# Recognition of a bacterial GIY-YIG domain by an antibody Fv

A surface that mixes charged side chains, nonpolar patches and exposed backbone poses a difficult problem, because a binder must cover it while compensating the polar groups it removes from water. A bacterial GIY-YIG domain-containing protein presented such a site, where strands and a lysine-bearing loop lay beside the C-terminal helix.

Target sequence: MFFTYILKSVKDNKLYIGYTSDLRKRLKEHNSGLVKSTRPRKPLILVYYEAYASKQDAVKREHNLKLQAKALSQLKNRIKSSLEA

Starting Fv: VH: QVQLVQSGAEVKKPGASVKVSCKASGYTITYQQIHWVRQAPGQGLEWMGYIPIGLGHTKYNEKFKGKATMTSDTSASTAYMELSSLRSDDTAVYYCARPGLFLPAFFYWGQGTTVTVSS VL: DIVMTQSPSTLSASVGDRVTITCKASQSIGEELAWYQQKPGKAPKLLISDASLLESGVPSRFSGSGSGTEFTLTISSLQPDDFATYFCQQNYGTTYTFGQGTKLEIK

Predicted complex (target, then binder):
């Protein structure tokens, strides 16, 4: 399984969108300072993920969520109750 | 259901201090951030800062550095704000608020704590 | 700090009117803006997050729009329950700021 995931930085309250084949390992890497882009933003918490059988589908979803305001906006509308958590 | 319940109203003299509490109940999220917002009588809302419960990454509005001290108790799921060296212009309602898990808007608000500073 | 400027400061209107309140940011904040309603003696209530996402339980006559530096809150047909003070808030930076408020009064 391949995962498109969203983290929230506790330090800056901004999101990070990524993909991985191992979600637990990747979250640990972020919080251990091993990911350059999130190193100054630790700690990060997992707030959302999607699972795909295809790596290509997970990568495409990550790209769309990062670069297309409509994709992220549509996700926010679909999961409104989860956003209020 | 998430709720924020604040400590009761306080009447203080100039030079004293006060500690307001904000207890979060309902389901727990990791490092939930408690923000503090001031509203003086007849005035707008002023953001004072936040504390992630159980973490040392407290953030203050520069205006309130030295006036406000934010602390937390993870086991009680409670945030505190202490105001020191009170003056009459510290008279206000003090709210605690929490953003959502995903969105930074303040989905949850405490009922407010009125602090009155008078001689 | 990002300064949020609301206009007008006070707005007089009648039931049934369409009203618009604007909020201007001193720098681009994308869509990271919330709108709150506050009635006297009560805590603020979230109406809209991310400039346009209507909070659950908020009537559909409320809508928000804008991005970058200019944002609007619109009430399409004003109801008696809507007379209140409205605040915008930026949540783009790490120092959150509110607009000064718009008091919506009955004409």
């Amino acid at each position: 399984m391949f995962f498109t995931y969203i983290l929230k930085s506790v330090k800056d309250n901004k999101l990070y969108i990524g993909y991985t084949s191992d979600l637990r390992k990747r979250l640990k890497e972020h919080n251990s300072g091993l990911v350059k882009s999130t190193r100054p933003r630790k700690p990060l918490i997992l707030v959302y993920y999607e699972a795909y059988a295809s790596k290509q589908d997970a990568v495409k979803r990550e790209h769309n969520l990062k670069l297309q305001a409509k994709a992220l906006s549509q996700l926010k509308n679909r999961i409104k109750s989860s956003l209020e958590a | 259901q998430v709720q924020l319940v604040q400590s009761g109203a306080e009447v203080k003299k100039p030079g004293a201090s006060v500690k307001v509490s904000c207890k979060a109940s309902g389901y727990t999220i990791t490092y939930q951030q408690i923000h503090w917002v001031r509203q003086a009588p007849g005035q707008g809302l002023e953001w004072m800062g936040y504390i992630p419960i159980g973490l040392g990454h407290t953030k203050y509005n520069e205006k309130f550095k030295g006036k406000a001290t934010m602390t937390s108790d993870t086991s009680a799921s409670t945030a505190y704000m202490e105001l020191s060296s009170l003056r009459s212009d510290d008279t206000a309602v003090y709210y605690c608020a929490r953003p959502g898990l995903f969105l930074p808007a303040f989905f949850y608000w405490g009922q407010g704590t009125t602090v009155t500073v008078s001689s | 700090d990002i300064v949020m400027t609301q206009s007008p400061s006070t707005l007089s209107a009648s039931v049934g009117d369409r009203v618009t309140i604007t909020c201007k940011a001193s720098q681009s904040i994308g869509e990271e803006l919330a709108w709150y309603q506050q009635k006297p003696g009560k805590a603020p209530k979230l109406l809209i997050s991310d400039a346009s996402l209507l909070e659950s339980g908020v009537p559909s006559r409320f809508s928000g729009s804008g991005s970058g530096t200019e944002f609007t809150l619109t009430i399409s047909s004003l109801q008696p329950d809507d007379f209140a003070t409205y605040f915008c808030q930026q949540n783009y930076g790490t120092t959150y700021t509110f607009g000064q408020g718009t008091k919506l009064e009955i004409k």

All complexes described here were modelled, and all binding outcomes were predicted from them rather than measured. Numbering runs sequentially along each chain. Each step altered the best design so far, called the reference, and was compared with it.

## Around the end of the helix

Step 1 put leucine in place of light-chain Glu55, whose carboxylate in CDR-L2 lay close to that of target Glu84. The binder bearing leucine was predicted to engage the target far more tightly than the starting design did, and became the reference. Leucine rested against Glu84, which also gained packing from heavy-chain Leu103 and a hydrogen bond from the backbone of light-chain Ser56, although some packing elsewhere lapsed. Relief of charge repulsion probably let the helix end settle against the antibody.

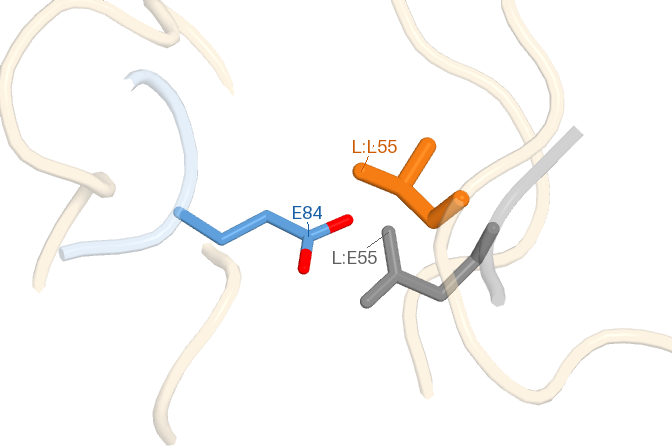
Leucine in place of light-chain Glu55 beside target Glu84, with the old side chain gray, the new one orange and target residues blue. Only one of the repeated predictions is pictured each time, with dashes for its possible hydrogen bonds; a bond that most other predictions lack is treated as absent in the text.

Step 2 placed arginine at heavy-chain Tyr108, a CDR-H3 residue that hydrogen-bonded to the backbone of target Glu84 and lay against Glu84 and Ala85. With arginine, the modelled binder gripped the target worse. The hydrogen bond survived, but the packing vanished, as did a backbone bond between heavy-chain Phe102 and target Leu83. A positive charge apparently could not substitute for the ring's broad surface.

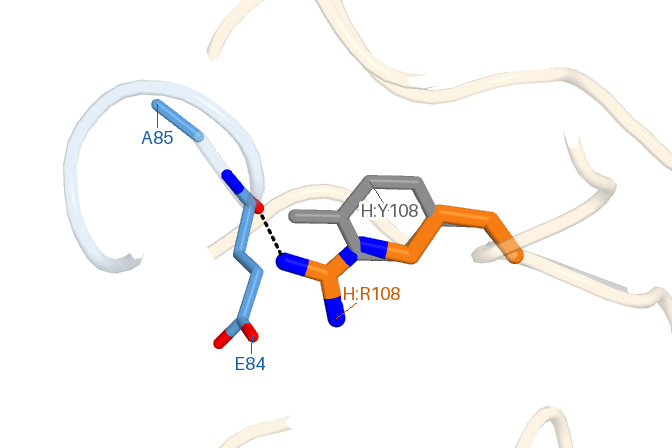
Arginine in place of heavy-chain Tyr108, with target Glu84 and Ala85.

Step 3 tried histidine in place of light-chain Leu55, which packed against target Glu84. Once histidine was introduced, the Fv became a weaker binder in the prediction. Histidine kept that contact and added a hydrogen bond to Glu84, but heavy-chain Leu103 traded Glu84 for target Lys76, and other heavy-chain contacts were lost. The new bond may not have repaid the cost of desolvating its polar partners.

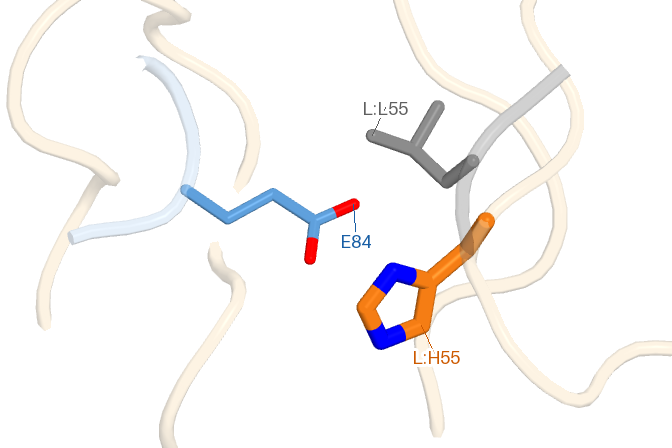
Histidine in place of light-chain Leu55, with target Glu84.

## The centre of the site and CDR-H3

Step 4 put leucines in place of heavy-chain Gln33 and Pro99. The glutamine, in CDR-H1, touched target Val10 and hydrogen-bonded to its backbone, while the proline grazed target Asn13. Predicted binding after these mutations deteriorated sharply. The leucines packed against Val10 and Asn13 respectively, but the hydrogen bond disappeared, and heavy-chain Tyr108 no longer lay against target Glu84. An unpartnered backbone group or the loss of proline's rigidity could have been responsible, and neither mutation was tested alone.

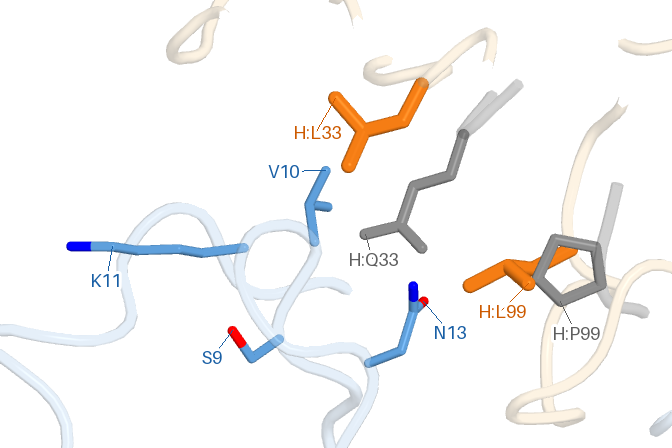
Leucines in place of heavy-chain Gln33 and Pro99, with target Ser9, Val10, Lys11 and Asn13.

Step 5 introduced aspartate in place of heavy-chain Leu103, which leaned on target Leu83 and Glu84. The variant was dropped, with far worse predicted binding. Modelling gave no reliable arrangement of the complex, so new contacts could not be read. A carboxylate here would presumably have given up nonpolar packing while repelling Glu84.

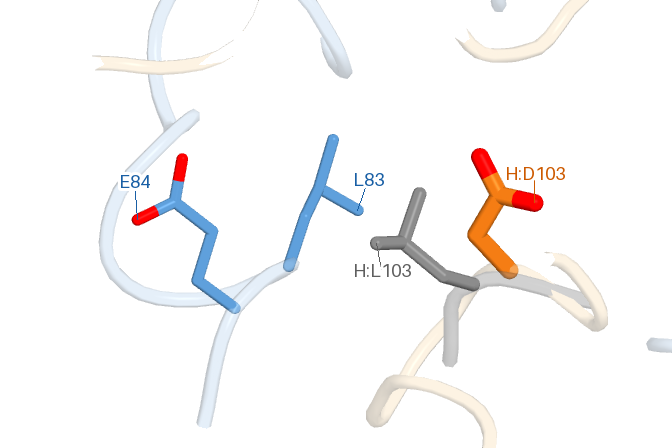
Aspartate in place of heavy-chain Leu103, with target Leu83 and Glu84.

Step 6 put aspartate in place of heavy-chain Phe102. The ring lay among target Leu15, Val47, Tyr48, Ile79 and Leu83, and its backbone hydrogen-bonded to that of Leu83. The binder bearing aspartate was predicted to engage the target far less tightly than the reference did. No dependable bound structure emerged. The likely obstacle was the cost of burying a charge in so nonpolar a patch.

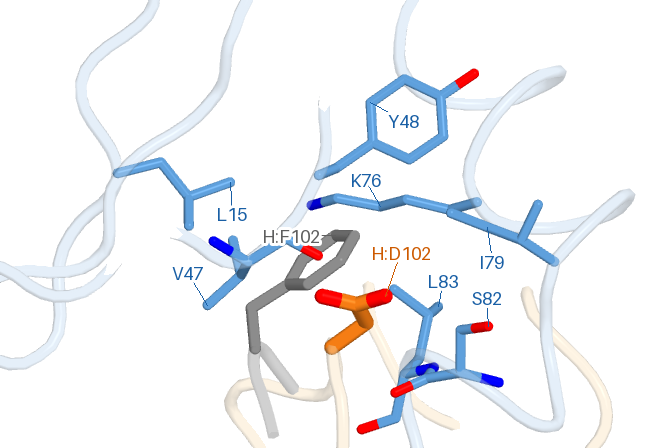
Aspartate in place of heavy-chain Phe102, overlaid on the reference's pose, with target Leu15, Val47, Tyr48, Ile79 and Leu83.

Step 7 tried leucine in place of heavy-chain Gly100, whose backbone hydrogen-bonded to target Lys8. With leucine, the modelled binder gripped the target much worse. The bond to Lys8 remained, and the side chain reached target Leu83 and Glu84. However, heavy-chain Arg98 and Leu101 lost their hydrogen bonds to the backbone of target Ala85 and Leu83, respectively. The added bulk seemed to wedge the loop away from the target's tail.

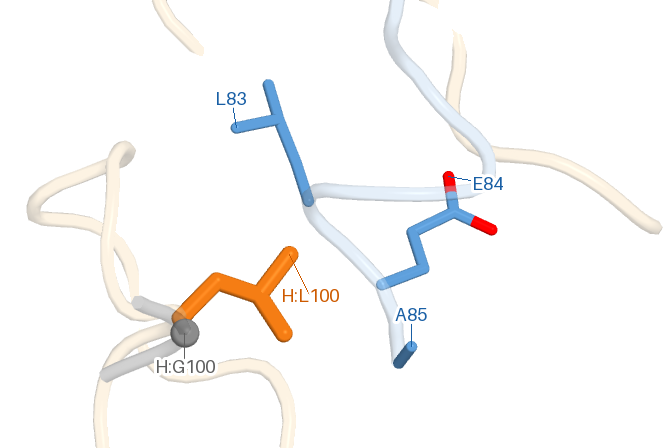
Leucine in place of heavy-chain Gly100, with target Leu83, Glu84 and Ala85.

Step 8 put isoleucine in place of heavy-chain Phe102, the ring in the target's nonpolar patch. Once isoleucine was introduced, the Fv was predicted to become a much weaker binder. It still touched target Leu15, Val47 and Leu83, but lost Tyr48, Ile79 and the backbone bond to Leu83. Nonpolar character was evidently insufficient. Isoleucine branches right beside the main chain, which may have disturbed the geometry of that bond.

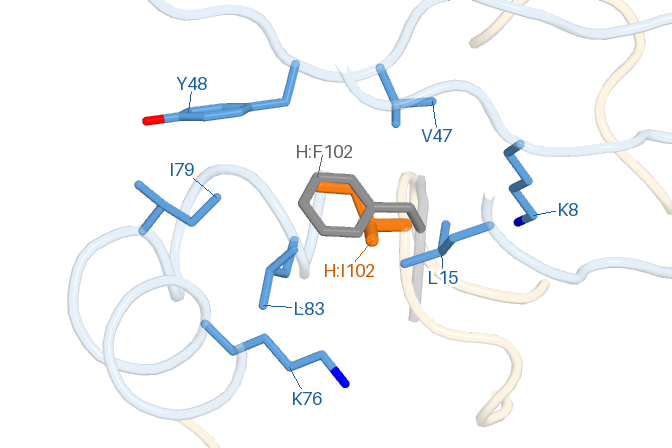
Isoleucine in place of heavy-chain Phe102, with target Leu15, Val47, Tyr48, Ile79 and Leu83.

## The strands and the lysine-bearing loop

Step 9 introduced phenylalanine in place of heavy-chain Gln32, which made no persistent contact with the target. Computed binding after this mutation improved, and the variant became the reference. The ring only brushed target Lys8, Val10 and Ala85, but its neighbours' contacts changed. Heavy-chain Tyr31 exchanged target Val10 and Pro43 for Ile45 and bonded through its backbone to Lys8, while heavy-chain Gln33 gained a hydrogen bond to the backbone of target Lys11. The benefit was probably indirect, arising from a repositioned CDR-H1.

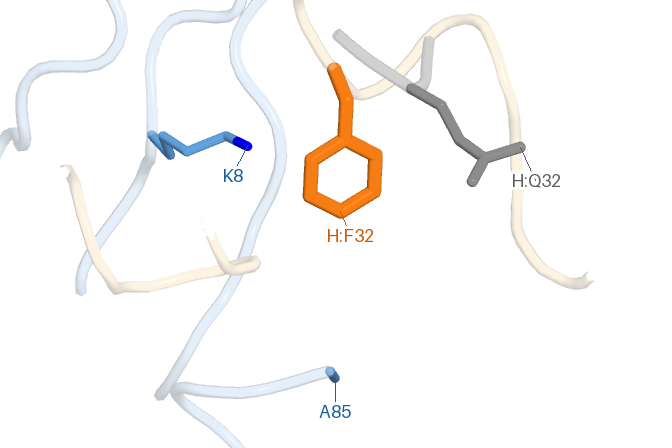
Phenylalanine in place of heavy-chain Gln32, with target Lys8 and Ala85.

Step 10 put aspartate in place of heavy-chain His57, a CDR-H2 residue in slight contact with target Lys11. The variant brought neither gain nor loss in predicted binding and was not carried forward. Aspartate did form a salt bridge with Lys11. Such pairs often yield little where water competes for both charges, as may have happened here.

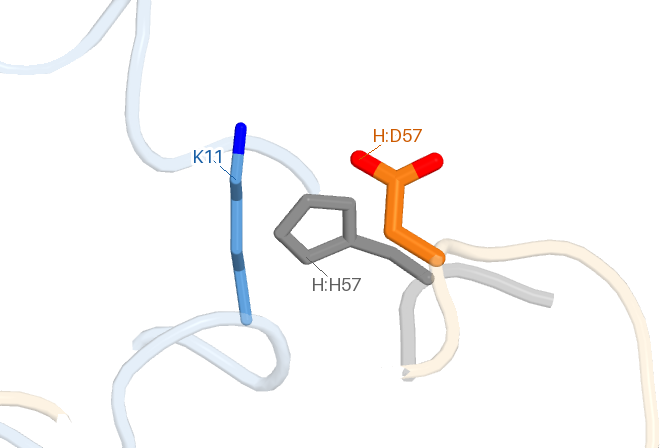
Aspartate in place of heavy-chain His57, with target Lys11.

Step 11 combined alanine in place of heavy-chain Phe102 with valine in place of heavy-chain Pro104. The ring covered the nonpolar patch, now including target Ile6, and the proline skimmed target Asn13. The binder bearing both mutations was predicted to engage the target more tightly than the reference did, and replaced it. Alanine retained only the packing and backbone bond with target Leu83, while valine lightly touched target Asn13 and Lys14. These contacts did not explain the gain, and neither mutation could be credited alone. The ring was nevertheless dispensable in this setting, and alanine preserved the bond that isoleucine had lost.

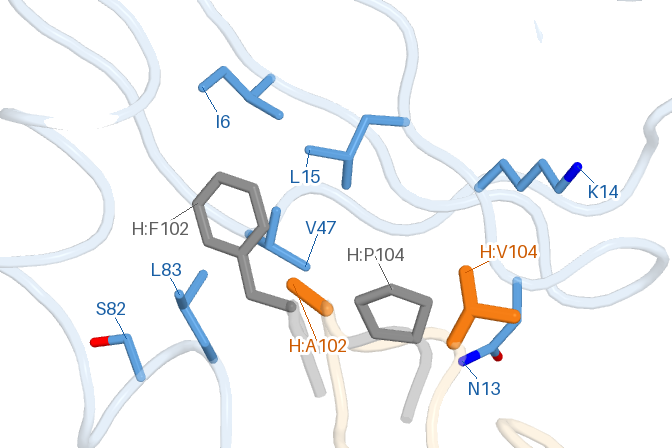
Alanine and valine in place of heavy-chain Phe102 and Pro104, with target Ile6, Asn13, Lys14, Leu15, Val47 and Leu83.

Step 12 tried proline in place of heavy-chain Tyr31, which rested on target Ile45 and bonded through its backbone to target Lys8. With proline, the modelled binder gripped the target worse. Both interactions gave way to packing against target Val10. Proline's constrained backbone probably reshaped the loop, and its small ring offered less reach.

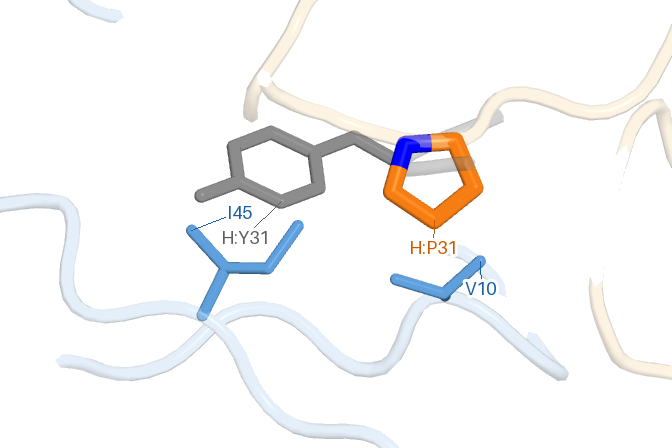
Proline in place of heavy-chain Tyr31, with target Val10 and Ile45.

Step 13 put serine in place of that same Tyr31, together with alanine in place of heavy-chain Phe107, which lay against target Glu84. Once both were introduced, the Fv became a weaker binder in the prediction. Serine kept the backbone bond to target Lys8 but lost Ile45, and alanine scarcely reached Glu84. The loss of either aromatic surface, or both, could have accounted for the decline.

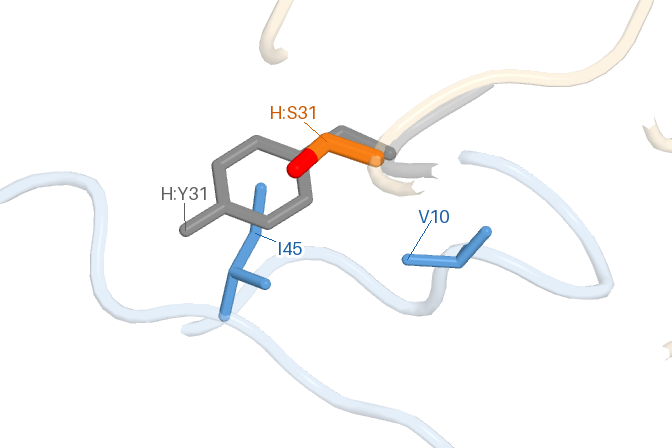
Serine in place of heavy-chain Tyr31, with target Val10 and Ile45.

## The helix flank and the target's tail

Step 14 introduced aspartate in place of light-chain Leu53, which packed against target Lys76 and Asn77. Predicted binding after this mutation deteriorated. Aspartate made only glancing contact with target Ser73 and Lys76 and formed no salt bridge. Lys76 already had a partner in light-chain Asp50, so useful packing had probably been exchanged for a redundant charge.

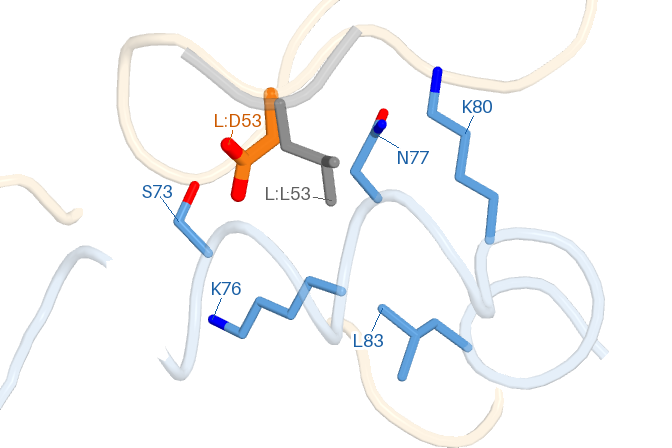
Aspartate in place of light-chain Leu53, with target Ser73, Lys76, Asn77 and Lys80.

Step 15 paired tyrosine in place of heavy-chain Leu55, which had no lasting target contact, with glycine in place of heavy-chain Leu101. The latter packed against target Val47 and Ala85, and its backbone bonded to target Lys8, Leu83 and Ala85. The variant was dropped, being predicted to bind worse. Tyrosine found no steady partner. Glycine made backbone bonds to target Lys8, Leu83 and Glu84 but lost the packing, although heavy-chain Ala102 now touched Val47. Removal of the Leu101 side chain was the likelier cause, though it was not isolated.

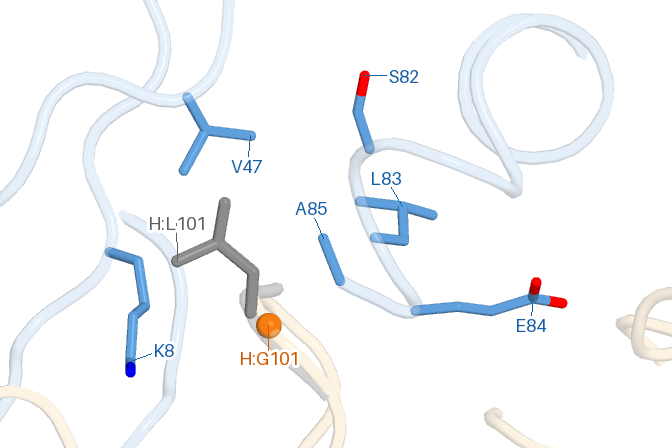
Glycine in place of heavy-chain Leu101, with target Lys8, Val47, Leu83, Glu84 and Ala85.

Step 16 put arginine in place of heavy-chain Gly100, which now lay in faint contact with target Lys8, Leu83, Glu84 and Ala85. The binder bearing arginine was predicted to engage the target far less tightly than the reference did. The complex could not be modelled with confidence. Lack of room probably outweighed any attraction to Glu84.

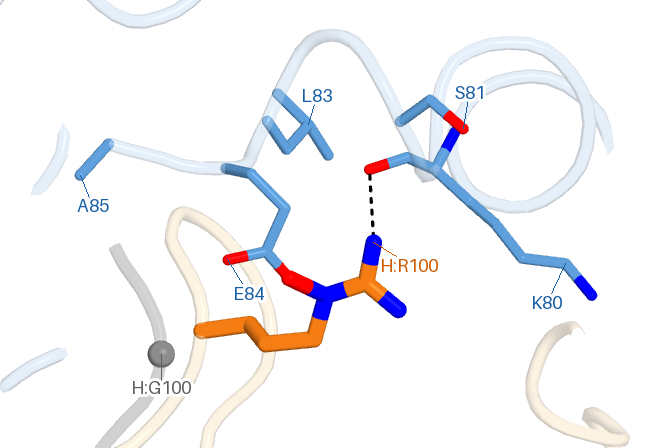
Arginine in place of heavy-chain Gly100, with target Lys80, Ser81, Leu83, Glu84 and Ala85.

Step 17 tried asparagine in place of the same glycine beside the target's tail. With asparagine, the modelled binder gripped the target much worse. The side chain packed against target Glu84, while heavy-chain Leu103 and Phe107 lost their packing there. Nonpolar, charged and polar replacements had all fared badly, suggesting a need for glycine's small size or backbone freedom.

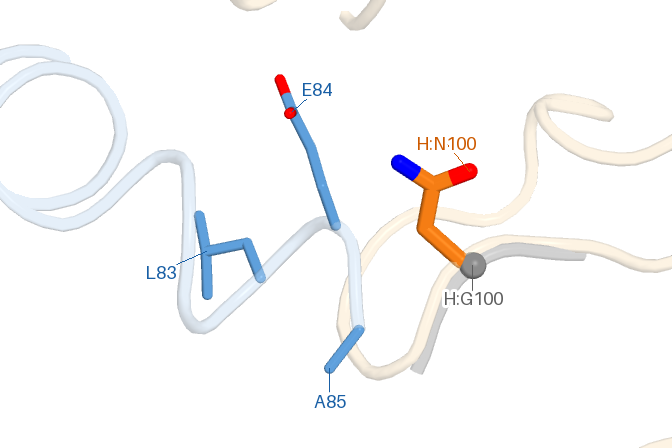
Asparagine in place of heavy-chain Gly100, with target Leu83, Glu84 and Ala85.

## The interface as a whole

The best design was the one from step 11, with far better predicted binding than the start and a confidently modelled interface. It carried leucine in place of light-chain Glu55, and phenylalanine, alanine and valine in place of heavy-chain Gln32, Phe102 and Pro104.

Final Fv: VH: QVQLVQSGAEVKKPGASVKVSCKASGYTITYFQIHWVRQAPGQGLEWMGYIPIGLGHTKYNEKFKGKATMTSDTSASTAYMELSSLRSDDTAVYYCARPGLALVAFFYWGQGTTVTVSS VL: DIVMTQSPSTLSASVGDRVTITCKASQSIGEELAWYQQKPGKAPKLLISDASLLLSGVPSRFSGSGSGTEFTLTISSLQPDDFATYFCQQNYGTTYTFGQGTKLEIK

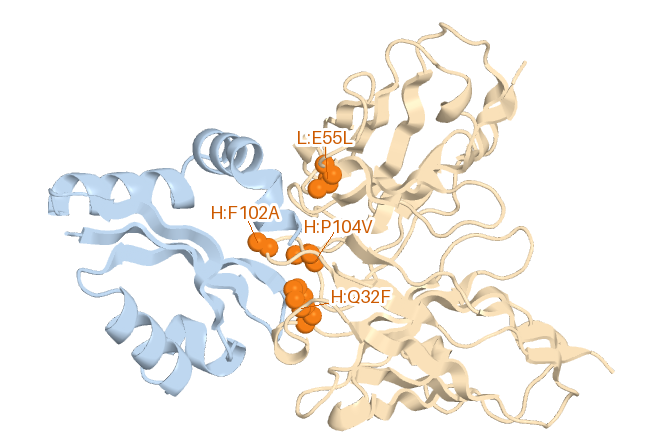
The whole final complex, with the target pale blue, the binder pale orange and side chains that differ from the start as orange spheres.

The predictions favored a CDR-H3 lying backbone to backbone with the target's tail. In the heavy chain, this meant glycine at 100, leucines at 101 and 103, and aromatic rings at 107 and 108 beside target Glu84. Alanine served at 102 when accompanied by valine at 104. Along the target's strands and loop, they favored heavy-chain Tyr31 and Phe32, with Gln33 hydrogen-bonding to the target backbone. The evidence for positions 33, 101 and 107 came only from paired mutations. In the light chain, leucines at 53 and 55 suited the helix, while Glu32 and Asp50, never varied, paired with target Lys14 and Lys76.

The predictions disfavored acids near target Glu84, in the nonpolar patch or at light-chain 53. They also went against added bulk at heavy-chain 100, isoleucine at 102 and proline at 31. Despite its many charges, this site was predicted to reward well-fitted nonpolar packing and intact backbone hydrogen bonds more than additional opposite charges.